# Reshaping a nanobody against a core-binding domain

The surface this nanobody covers is made of helices and loops, with charged side chains set among aromatic and aliphatic ones. It belongs to a core-binding (CB) domain-containing protein from Kiritimatiellales, and the sequence here may be just one domain of that protein.

Target: MAKEHVKRKMSGKEQVFWGKYAEKLAKYGVSGRNAEWHVRRAQEFVYGLDGLKLNAVSSAYLDSYLDVLGRTPGFKVWQLRQVIYALRILFLEMTELDWPAAYDWKKGSGRLIRHFGIQLPWQAVF

Starting nanobody: EVQLVESGGGLVQAGGSLRLSCAASGFTVSGYGMYWYRQAPGKEREWVAAILRNGRTHYADSVKGRFTISRDNSKNTVYLQMNSLKPEDTAVYYCNVGLGGRENFADDYWGQGTQVTVSS

The two are predicted to dock like this:
């Protein structure tokens, strides 16, 4: 098979990590199909780090990632909201980083306004 | 056997420069992301710089514009050029690679570190 790309099974470490993430989603009331989408969003981020370790990610890197998504043709408002929420849980529950607790996750709401022309109450993001 | 051996540390006055080297054996540096970390006395080890497989580089905010990570594939070696050094850069600097899995889920290998001391 081609380098395990298409049908590769997750390693034990990967299974433990994503299993723990899924448990954290349930703690936040995220389950079923919605949880599957949150896991997918978090995986897209983690596996897209291109060699940068999750515990080495800066808040500036996260800002850039979200800005790129907000400018992506065909990317919808609800998708960006979902990404922001999924990554908040990822960074707060699955990393040893200190900055996520102080990060302005409401900047995501500003991205929704800036990129989609939609005013949302801050609470609607979370 | 996988080994990372750092060198090039020393004592330097503020505003000075040092170039750190990380000689790797047991794997080919061009095939993996390579990282520099540092640990100051009484503090947690912190990430400093990365050079990815595709050659892209990333830096912690505290060192951007002053430090440059690079690699020489013919010598299987990674470098950290440190310019405009400040007393807060004083730390033991470590080279790091993850092997045996996807990024973030690989086994970490560390060198023994090299001391950098920046006097005011």
């Amino acid at each position: 098979m081609a380098k395990e790309h298409v049908k590769r099974k997750m390693s034990g470490k990967e299974q433990v990590f994503w299993g723990k993430y899924a448990e954290k989603l349930a703690k936040y009331g995220v389950s079923g199909r919605n949880a599957e989408w949150h896991v997918r969003r978090a995986q897209e981020f983690v596996y897209g780090l291109d060699g940068l370790k999750l515990n080495a990610v800066s808040s500036a890197y996260l800002d850039s990632y979200l800005d790129v998504l907000g400018r992506t043709p065909g990317f919808k408002v609800w998708q960006l909201r979902q990404v922001i929420y999924a990554l908040r849980i990822l960074f707060l529950e699955m990393t040893e980083l200190d900055w996520p607790a102080a990060y302005d996750w409401k900047k995501g709401s500003g991205r929704l306004i800036r990129h989609f022309g939609i005013q949302l109450p801050w609470q609607a993001v979370f | 056997e996988v080994q990372l051996v750092e060198s090039g540390g020393g004592l330097v006055q503020a505003g000075g420069s040092l170039r750190l080297s990380c000689a790797a054996s047991g794997f080919t540096v061009s095939g993996y992301g390579m990282y520099w970390y540092r640990q100051a006395p009484g503090k947690e080890r912190e990430w400093v710089a990365a050079i990815l497989r595709n050659g892209r580089t990333h830096y912690a905010d505290s060192v951007k514009g002053r430090f440059t990570i690079s690699r020489d594939n013919s010598k299987n070696t990674v470098y950290l050029q440190m310019n405009s050094l400040k007393p807060e850069d004083t730390a033991v600097y470590y080279c790091n690679v993850g092997l045996g899995g996807r990024e973030n889920f690989a086994d970490d290998y560390w060198g023994q570190g090299t001391q950098v001391t920046v006097s005011s």

All structures here are computed, and every shift in binding reflects a model's assessment of the interface rather than a measurement. Residues are numbered sequentially along each chain, not by an antibody scheme. Every change is made in the binder, and each mutant is compared with the template, the best design so far.

## 1. How does binding shift, if at all, with phenylalanine 105 to glycine?

Prediction: It shifts sharply downward.

In the template, this CDR3 ring nestles among the target's Lys13, Glu14, Phe17, Val46 and Tyr47, all on helices. Glycine has no side chain to offer, and the model cannot place the mutant with confidence. The likely cost is an emptied hydrophobic pocket, perhaps along with a floppier loop.

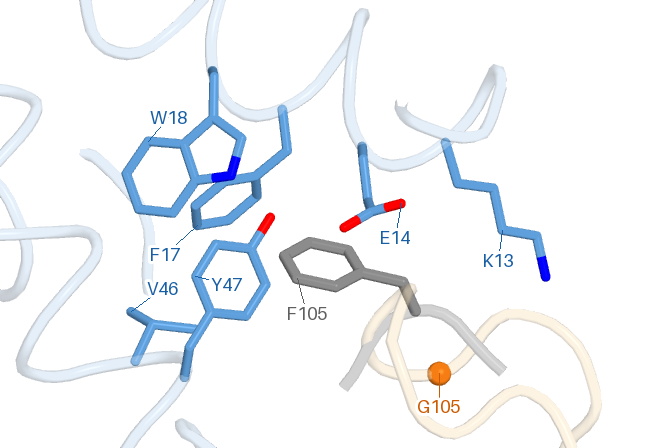
Phenylalanine 105 to glycine, laid onto the template's pose near target Phe17, Val46 and Tyr47, with the old side chain gray, the new residue orange and target residues blue. In every panel, a dashed line is a polar contact in that particular model; a bond that most other predictions lack is treated as absent in the text.

## 2. How do asparagine 96 to isoleucine and aspartate 108 to glutamate look for binding?

Prediction: Unremarkable, with binding about the same.

Both CDR3 residues start out touching the target's Lys53. Isoleucine gives up the asparagine's hydrogen bond and finds no lasting contact, while glutamate keeps the salt bridge. The hydrogen bond seems dispensable, at least with that acid present. The template stays.

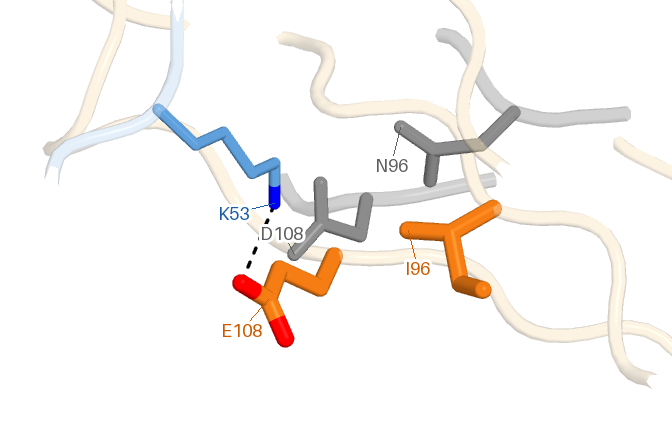
Asparagine 96 to isoleucine and aspartate 108 to glutamate, with target Lys53.

## 3. Is binding lost with arginine 102 to leucine?

Prediction: No, it's preserved at about the same level.

The binder's Arg102, in CDR3, forms a salt bridge with the target's Glu14 and leans on Tyr47, but also brings its positive charge close to Arg8. Leucine keeps only the Tyr47 contact. An attraction and a repulsion vanish together and may roughly cancel. The change is not kept.

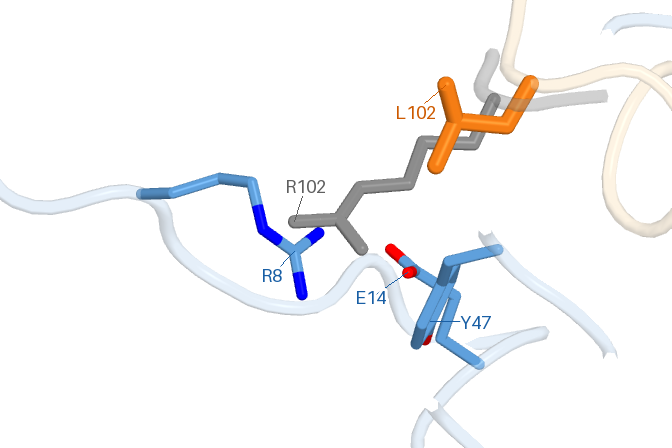
Arginine 102 to leucine, with target Arg8, Glu14 and Tyr47.

## 4. Which way does binding move, if at all, with aspartate 107 to leucine?

Prediction: It moves downward.

This CDR3 aspartate pairs with the target's Lys13. Leucine is similar in size but uncharged, and the mutant has no reliable docked position. Losing the salt bridge is a plausible cause.

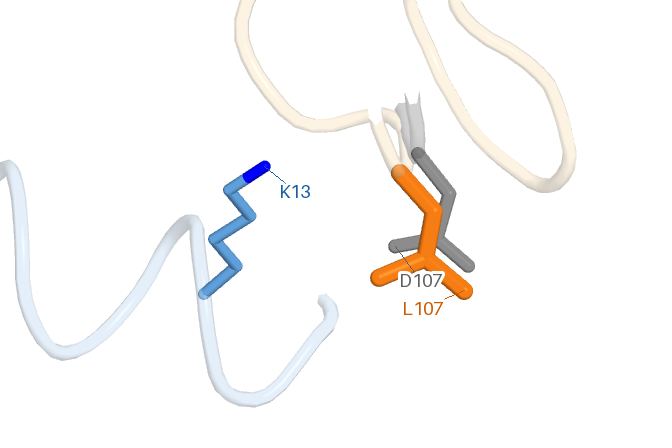
Aspartate 107 to leucine, with target Lys13.

## 5. What is the outlook for glycine 98 to glutamine with arginine 102 to glycine?

Prediction: Poor; binding deteriorates.

The binder's Gly98, in CDR3, has no persistent contact to lose, though a side chain there could disturb the loop. Glycine at 102 removes the packing on target Tyr47 that leucine retained. Either could account for the uncertain placement of this mutant.

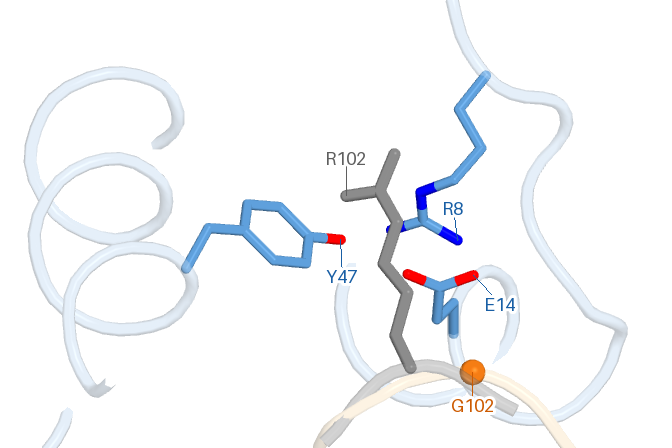
Arginine 102 to glycine, with target Arg8, Glu14 and Tyr47.

## 6. Is binding lost with arginine 102 to alanine and asparagine 104 to proline?

Prediction: Yes, binding declines.

The binder's Asn104, in CDR3, hydrogen-bonds to the backbone of the target's Leu52 and Leu54 and rests against Lys53. Proline cannot make those bonds and constrains the loop, while alanine at 102 offers little to pack with. No convincing complex emerges, and either change may be responsible.

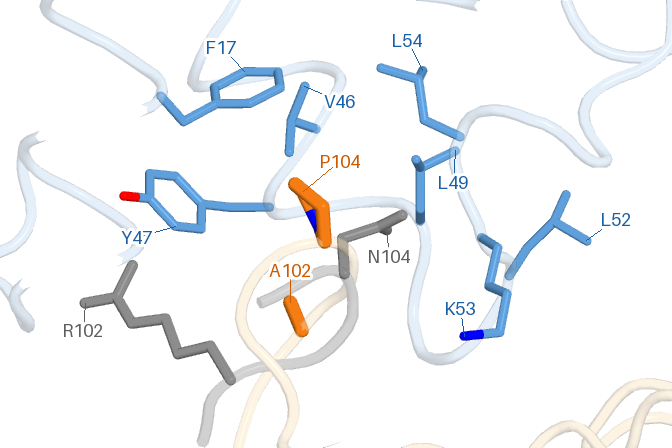
Arginine 102 to alanine and asparagine 104 to proline, with target Tyr47, Leu52, Lys53 and Leu54.

## 7. How does binding respond to asparagine 104 to methionine and phenylalanine 105 to leucine?

Prediction: It falls steeply.

Methionine lacks the amide that grips the target's backbone, and leucine is smaller and less flat than the ring it replaces. The model finds no dependable fit. Being hydrophobic appears insufficient for this pair of positions.

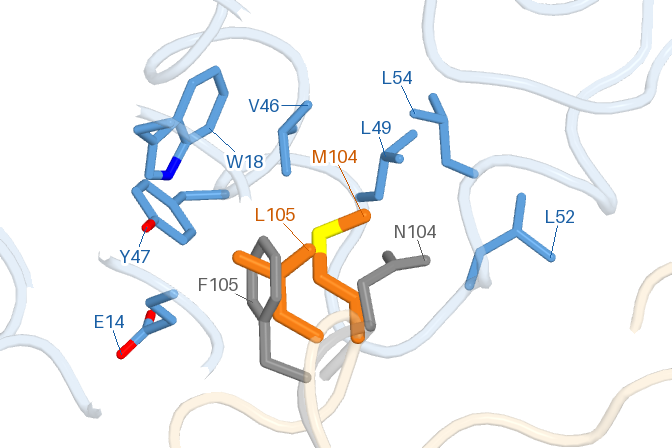
Asparagine 104 to methionine and phenylalanine 105 to leucine, with target Val46, Tyr47, Leu52 and Leu54.

## 8. How does asparagine 54 to glutamine look for binding?

Prediction: Promising: binding improves.

This CDR2 residue hydrogen-bonds to the target's Asp50 both before and after the change. Elsewhere, the binder's His58 loses its contact with target Tyr61. The longer side chain may reach Asp50 more comfortably, but the contacts alone don't explain the gain. This mutant becomes the template.

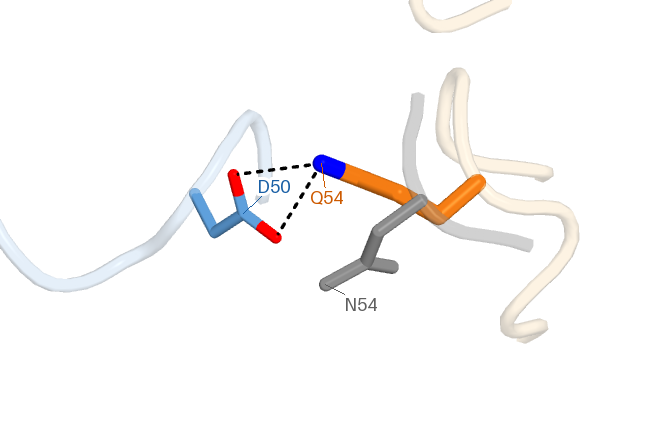
Asparagine 54 to glutamine, with target Asp50.

## 9. Is binding lost with leucine 52 to histidine and glutamine 54 to histidine?

Prediction: Yes, it weakens.

In CDR2, the binder's Leu52 lies against target Gly51, and its Gln54 bonds to target Asp50. With histidines at both positions, the docking becomes uncertain. Rigid, polar rings may fit this target loop less well, though the two effects can't be separated.

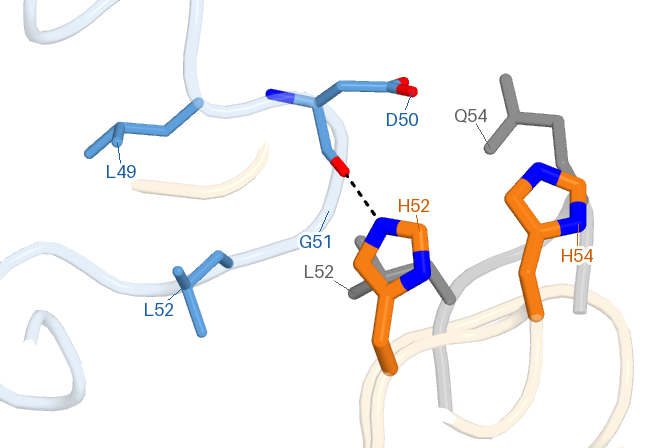
Leucine 52 and glutamine 54 each changed to histidine, with target Asp50 and Gly51.

## 10. What shift, if any, comes with phenylalanine 105 to valine and aspartate 108 to asparagine?

Prediction: A large one, downward.

In this template the binder's Phe105 also reaches target Trp18. Valine is probably too short to fill that pocket, and asparagine at 108 removes the charge that pairs with target Lys53. The mutant has no trustworthy pose.

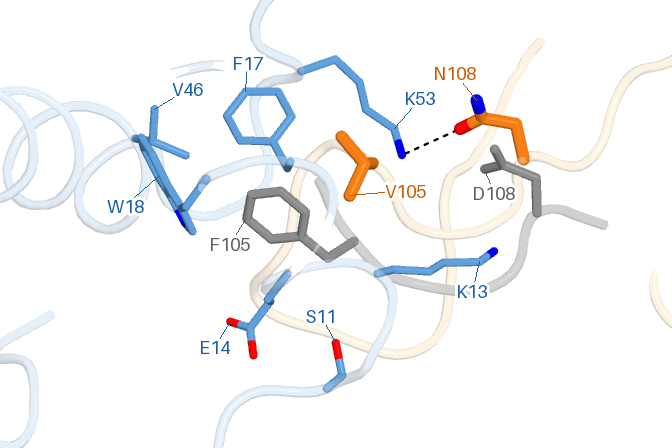
Phenylalanine 105 to valine and aspartate 108 to asparagine, with target Phe17, Trp18, Val46 and Lys53.

## 11. How do arginine 102 to leucine and asparagine 104 to aspartate look?

Prediction: Unfavorable; binding gets worse.

The model cannot settle on a complex. Leucine at 102 was neutral alone in the earlier template, so suspicion falls on position 104. Aspartate has nearly asparagine's shape, but cannot donate a hydrogen bond to the target's backbone carbonyls.

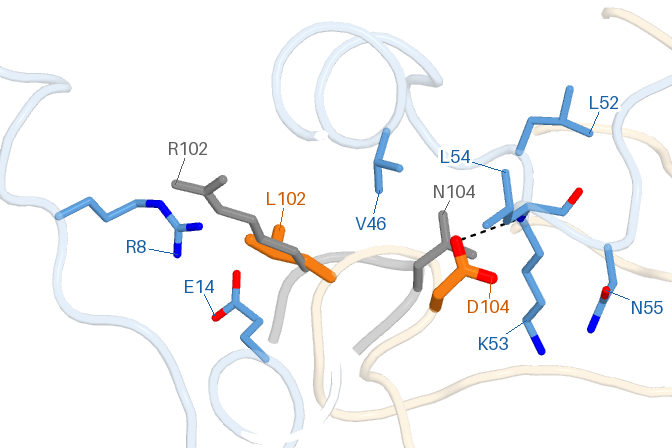
Arginine 102 to leucine and asparagine 104 to aspartate, with target Arg8, Glu14, Leu52 and Leu54.

## 12. Is binding lost with tyrosine 35 to glutamine and aspartate 107 to tryptophan?

Prediction: Yes, it declines severely.

The binder's Tyr35, in CDR1, hydrogen-bonds to the backbone of target Gly51 and lies against Lys53. Its Asp107 only grazes target Lys13 in this template. Glutamine removes a ring at one site and tryptophan adds a bulky one at the other. With no credible pose to inspect, the cause stays open.

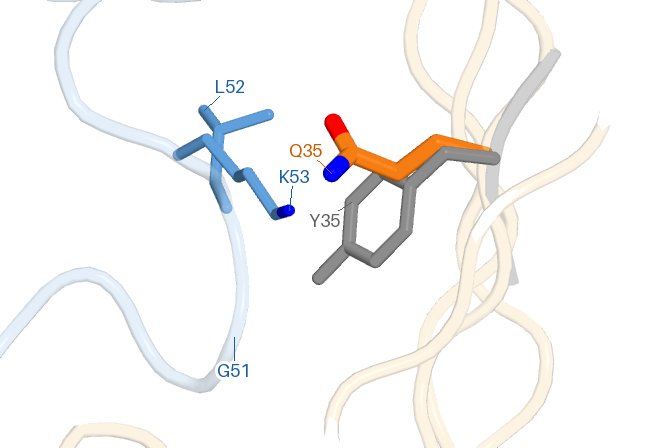
Tyrosine 35 to glutamine, laid onto the template's pose, with target Gly51, Leu52 and Lys53.

## 13. Where does binding go with asparagine 104 to tyrosine and phenylalanine 105 to lysine?

Prediction: It goes far down.

Tyrosine puts a large ring where a compact amide meets the target's backbone. Lysine brings a positive charge into a largely hydrophobic pocket beside the target's own Lys13. Both look like mismatches, and the binder's placement becomes unreliable.

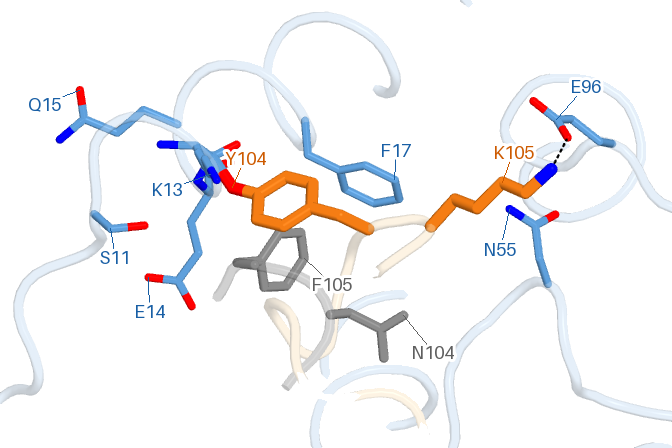
Asparagine 104 to tyrosine and phenylalanine 105 to lysine, with target Lys13, Glu14 and Phe17.

## 14. What are the prospects for leucine 52 to aspartate with phenylalanine 105 to tyrosine?

Prediction: Very poor; binding deteriorates greatly.

Aspartate replaces the binder's nonpolar contact on target Gly51 with an acid, close to target Asp50. Tyrosine keeps the ring at 105 but adds a hydroxyl that the pocket may not accommodate. No well-defined complex results, and this pair can't tell us whether tyrosine alone would be tolerated.

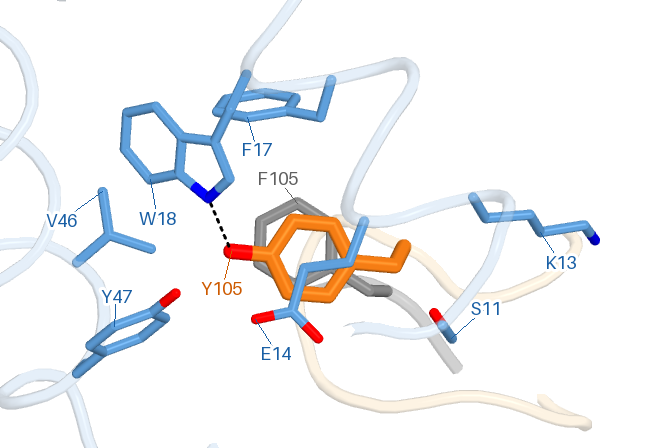
Phenylalanine 105 to tyrosine, with target Phe17, Trp18, Val46 and Tyr47.

## 15. Is binding lost with tyrosine 35 to aspartate and arginine 102 to isoleucine?

Prediction: No, it's gained, and by a wide margin.

The binder's Asp35 gives up tyrosine's hydrogen bond to target Gly51 and forms a salt bridge with Lys53. Ile102 loses the bridge to target Glu14 but packs against Arg8, Glu14 and Tyr47 without charge repulsion. Better charge matching at both sites is a reasonable explanation, though neither change is tested alone. Both enter the template.

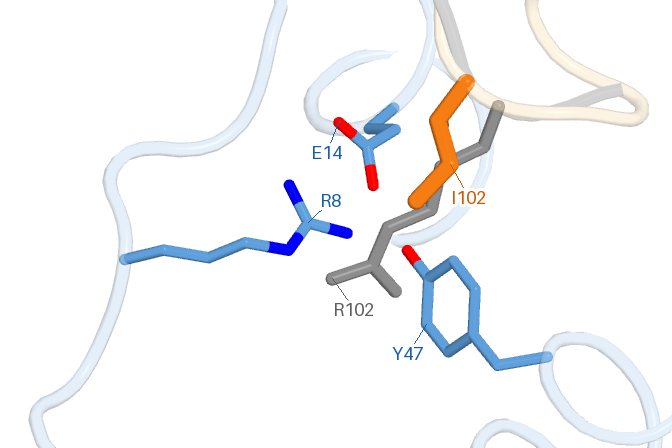
Arginine 102 to isoleucine, with target Arg8, Glu14 and Tyr47.

## 16. How does binding shift with phenylalanine 105 to alanine and aspartate 107 to tyrosine?

Prediction: It shifts strongly downward.

Alanine leaves only a methyl group for the target's pocket, and tyrosine removes the salt bridge that the binder's Asp107 makes with target Lys13 in this template. The docking is again doubtful, echoing the earlier losses at each position.

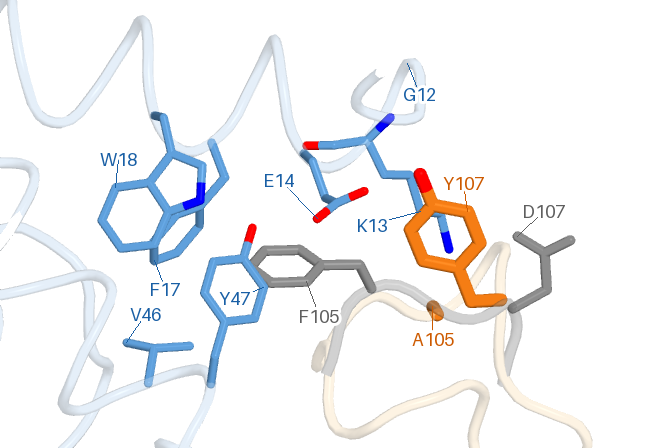
Phenylalanine 105 to alanine and aspartate 107 to tyrosine, laid onto the template's pose, with target Lys13, Phe17 and Tyr47.

## 17. How do isoleucine 102 to tyrosine and aspartate 108 to glutamate look for binding?

Prediction: Encouraging: binding strengthens.

The binder's Tyr102 packs against target Arg8 and Tyr47, letting go of Glu14. Position 108 only brushes target Lys53 with either acid, and the binder's framework Trp47 gains a contact with target Leu52. An aromatic ring is a natural partner for arginine and tyrosine, which may explain the gain, but the changes arrive together. Both are carried forward.

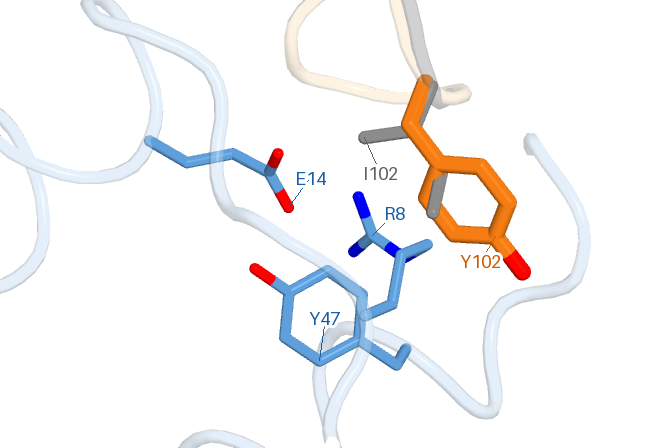
Isoleucine 102 to tyrosine, with target Arg8, Glu14 and Tyr47.

## 18. Is binding lost with alanine 50 to serine and histidine 58 to phenylalanine?

Prediction: Yes, it drops a long way.

Both positions are in CDR2. Serine, like alanine, hardly reaches the target's Leu52. Phenylalanine keeps histidine's contact with that leucine and adds target Tyr61, while the binder's Trp47 loses its hold on target Leu52. These modest rearrangements don't explain so large a fall. The template stays.

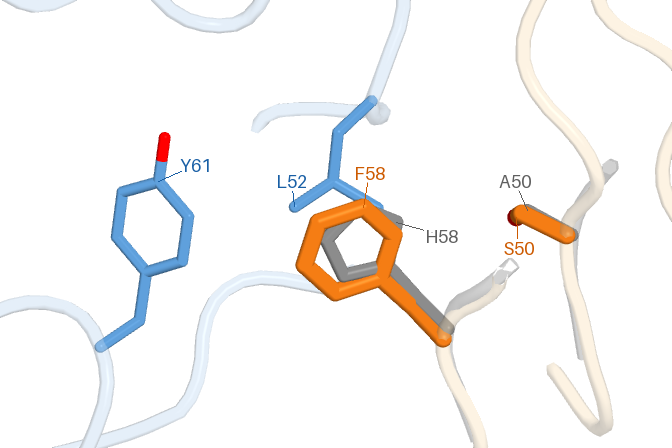
Alanine 50 to serine and histidine 58 to phenylalanine, with target Leu52 and Tyr61.

## What this target wants from a binder

The best design overall is mutant 17, which differs from the start by carrying Asp35, Gln54, Tyr102 and Glu108. Its interface is modelled with confidence, and it is predicted to bind far better than the starting nanobody.

Final nanobody: EVQLVESGGGLVQAGGSLRLSCAASGFTVSGYGMDWYRQAPGKEREWVAAILRQGRTHYADSVKGRFTISRDNSKNTVYLQMNSLKPEDTAVYYCNVGLGGYENFADEYWGQGTQVTVSS

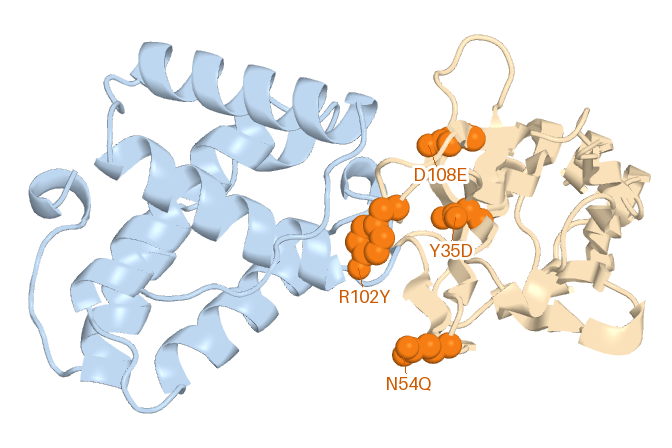
The whole final complex, with the target pale blue, the binder pale orange and side chains that differ from the start as orange spheres.

The predictions favor a binder anchored by CDR3. Phe105 fills the pocket formed by the target's Lys13, Glu14, Phe17, Trp18, Val46 and Tyr47, and Asn104 bonds to the backbone of target Leu52 and Leu54. Every mutant that alters either fares worse, although only glycine at 105 is tested alone.

Around that anchor, they favor acids facing the target's lysines: Asp107 for Lys13 and Asp35 for Lys53. Position 102 does best with a sizeable uncharged side chain against target Arg8 and Tyr47, with tyrosine in the best design. The binder's Asn96 appears more forgiving, as does the choice of acid at 108.

Along the target's loop around Gly51, the predictions favor keeping the binder's Trp47, Ala50, Leu52 and His58. Glutamine is preferred over asparagine at 54, even though its bond to target Asp50 is not evident in the final model.

The changes to avoid, on these predictions, are shrinking the ring at 105, replacing the amide at 104 and trading the acid at 107 for a hydrophobic side chain. Very small residues at 102 and polar ones at binder position 52 also look risky, though both appear only alongside other changes.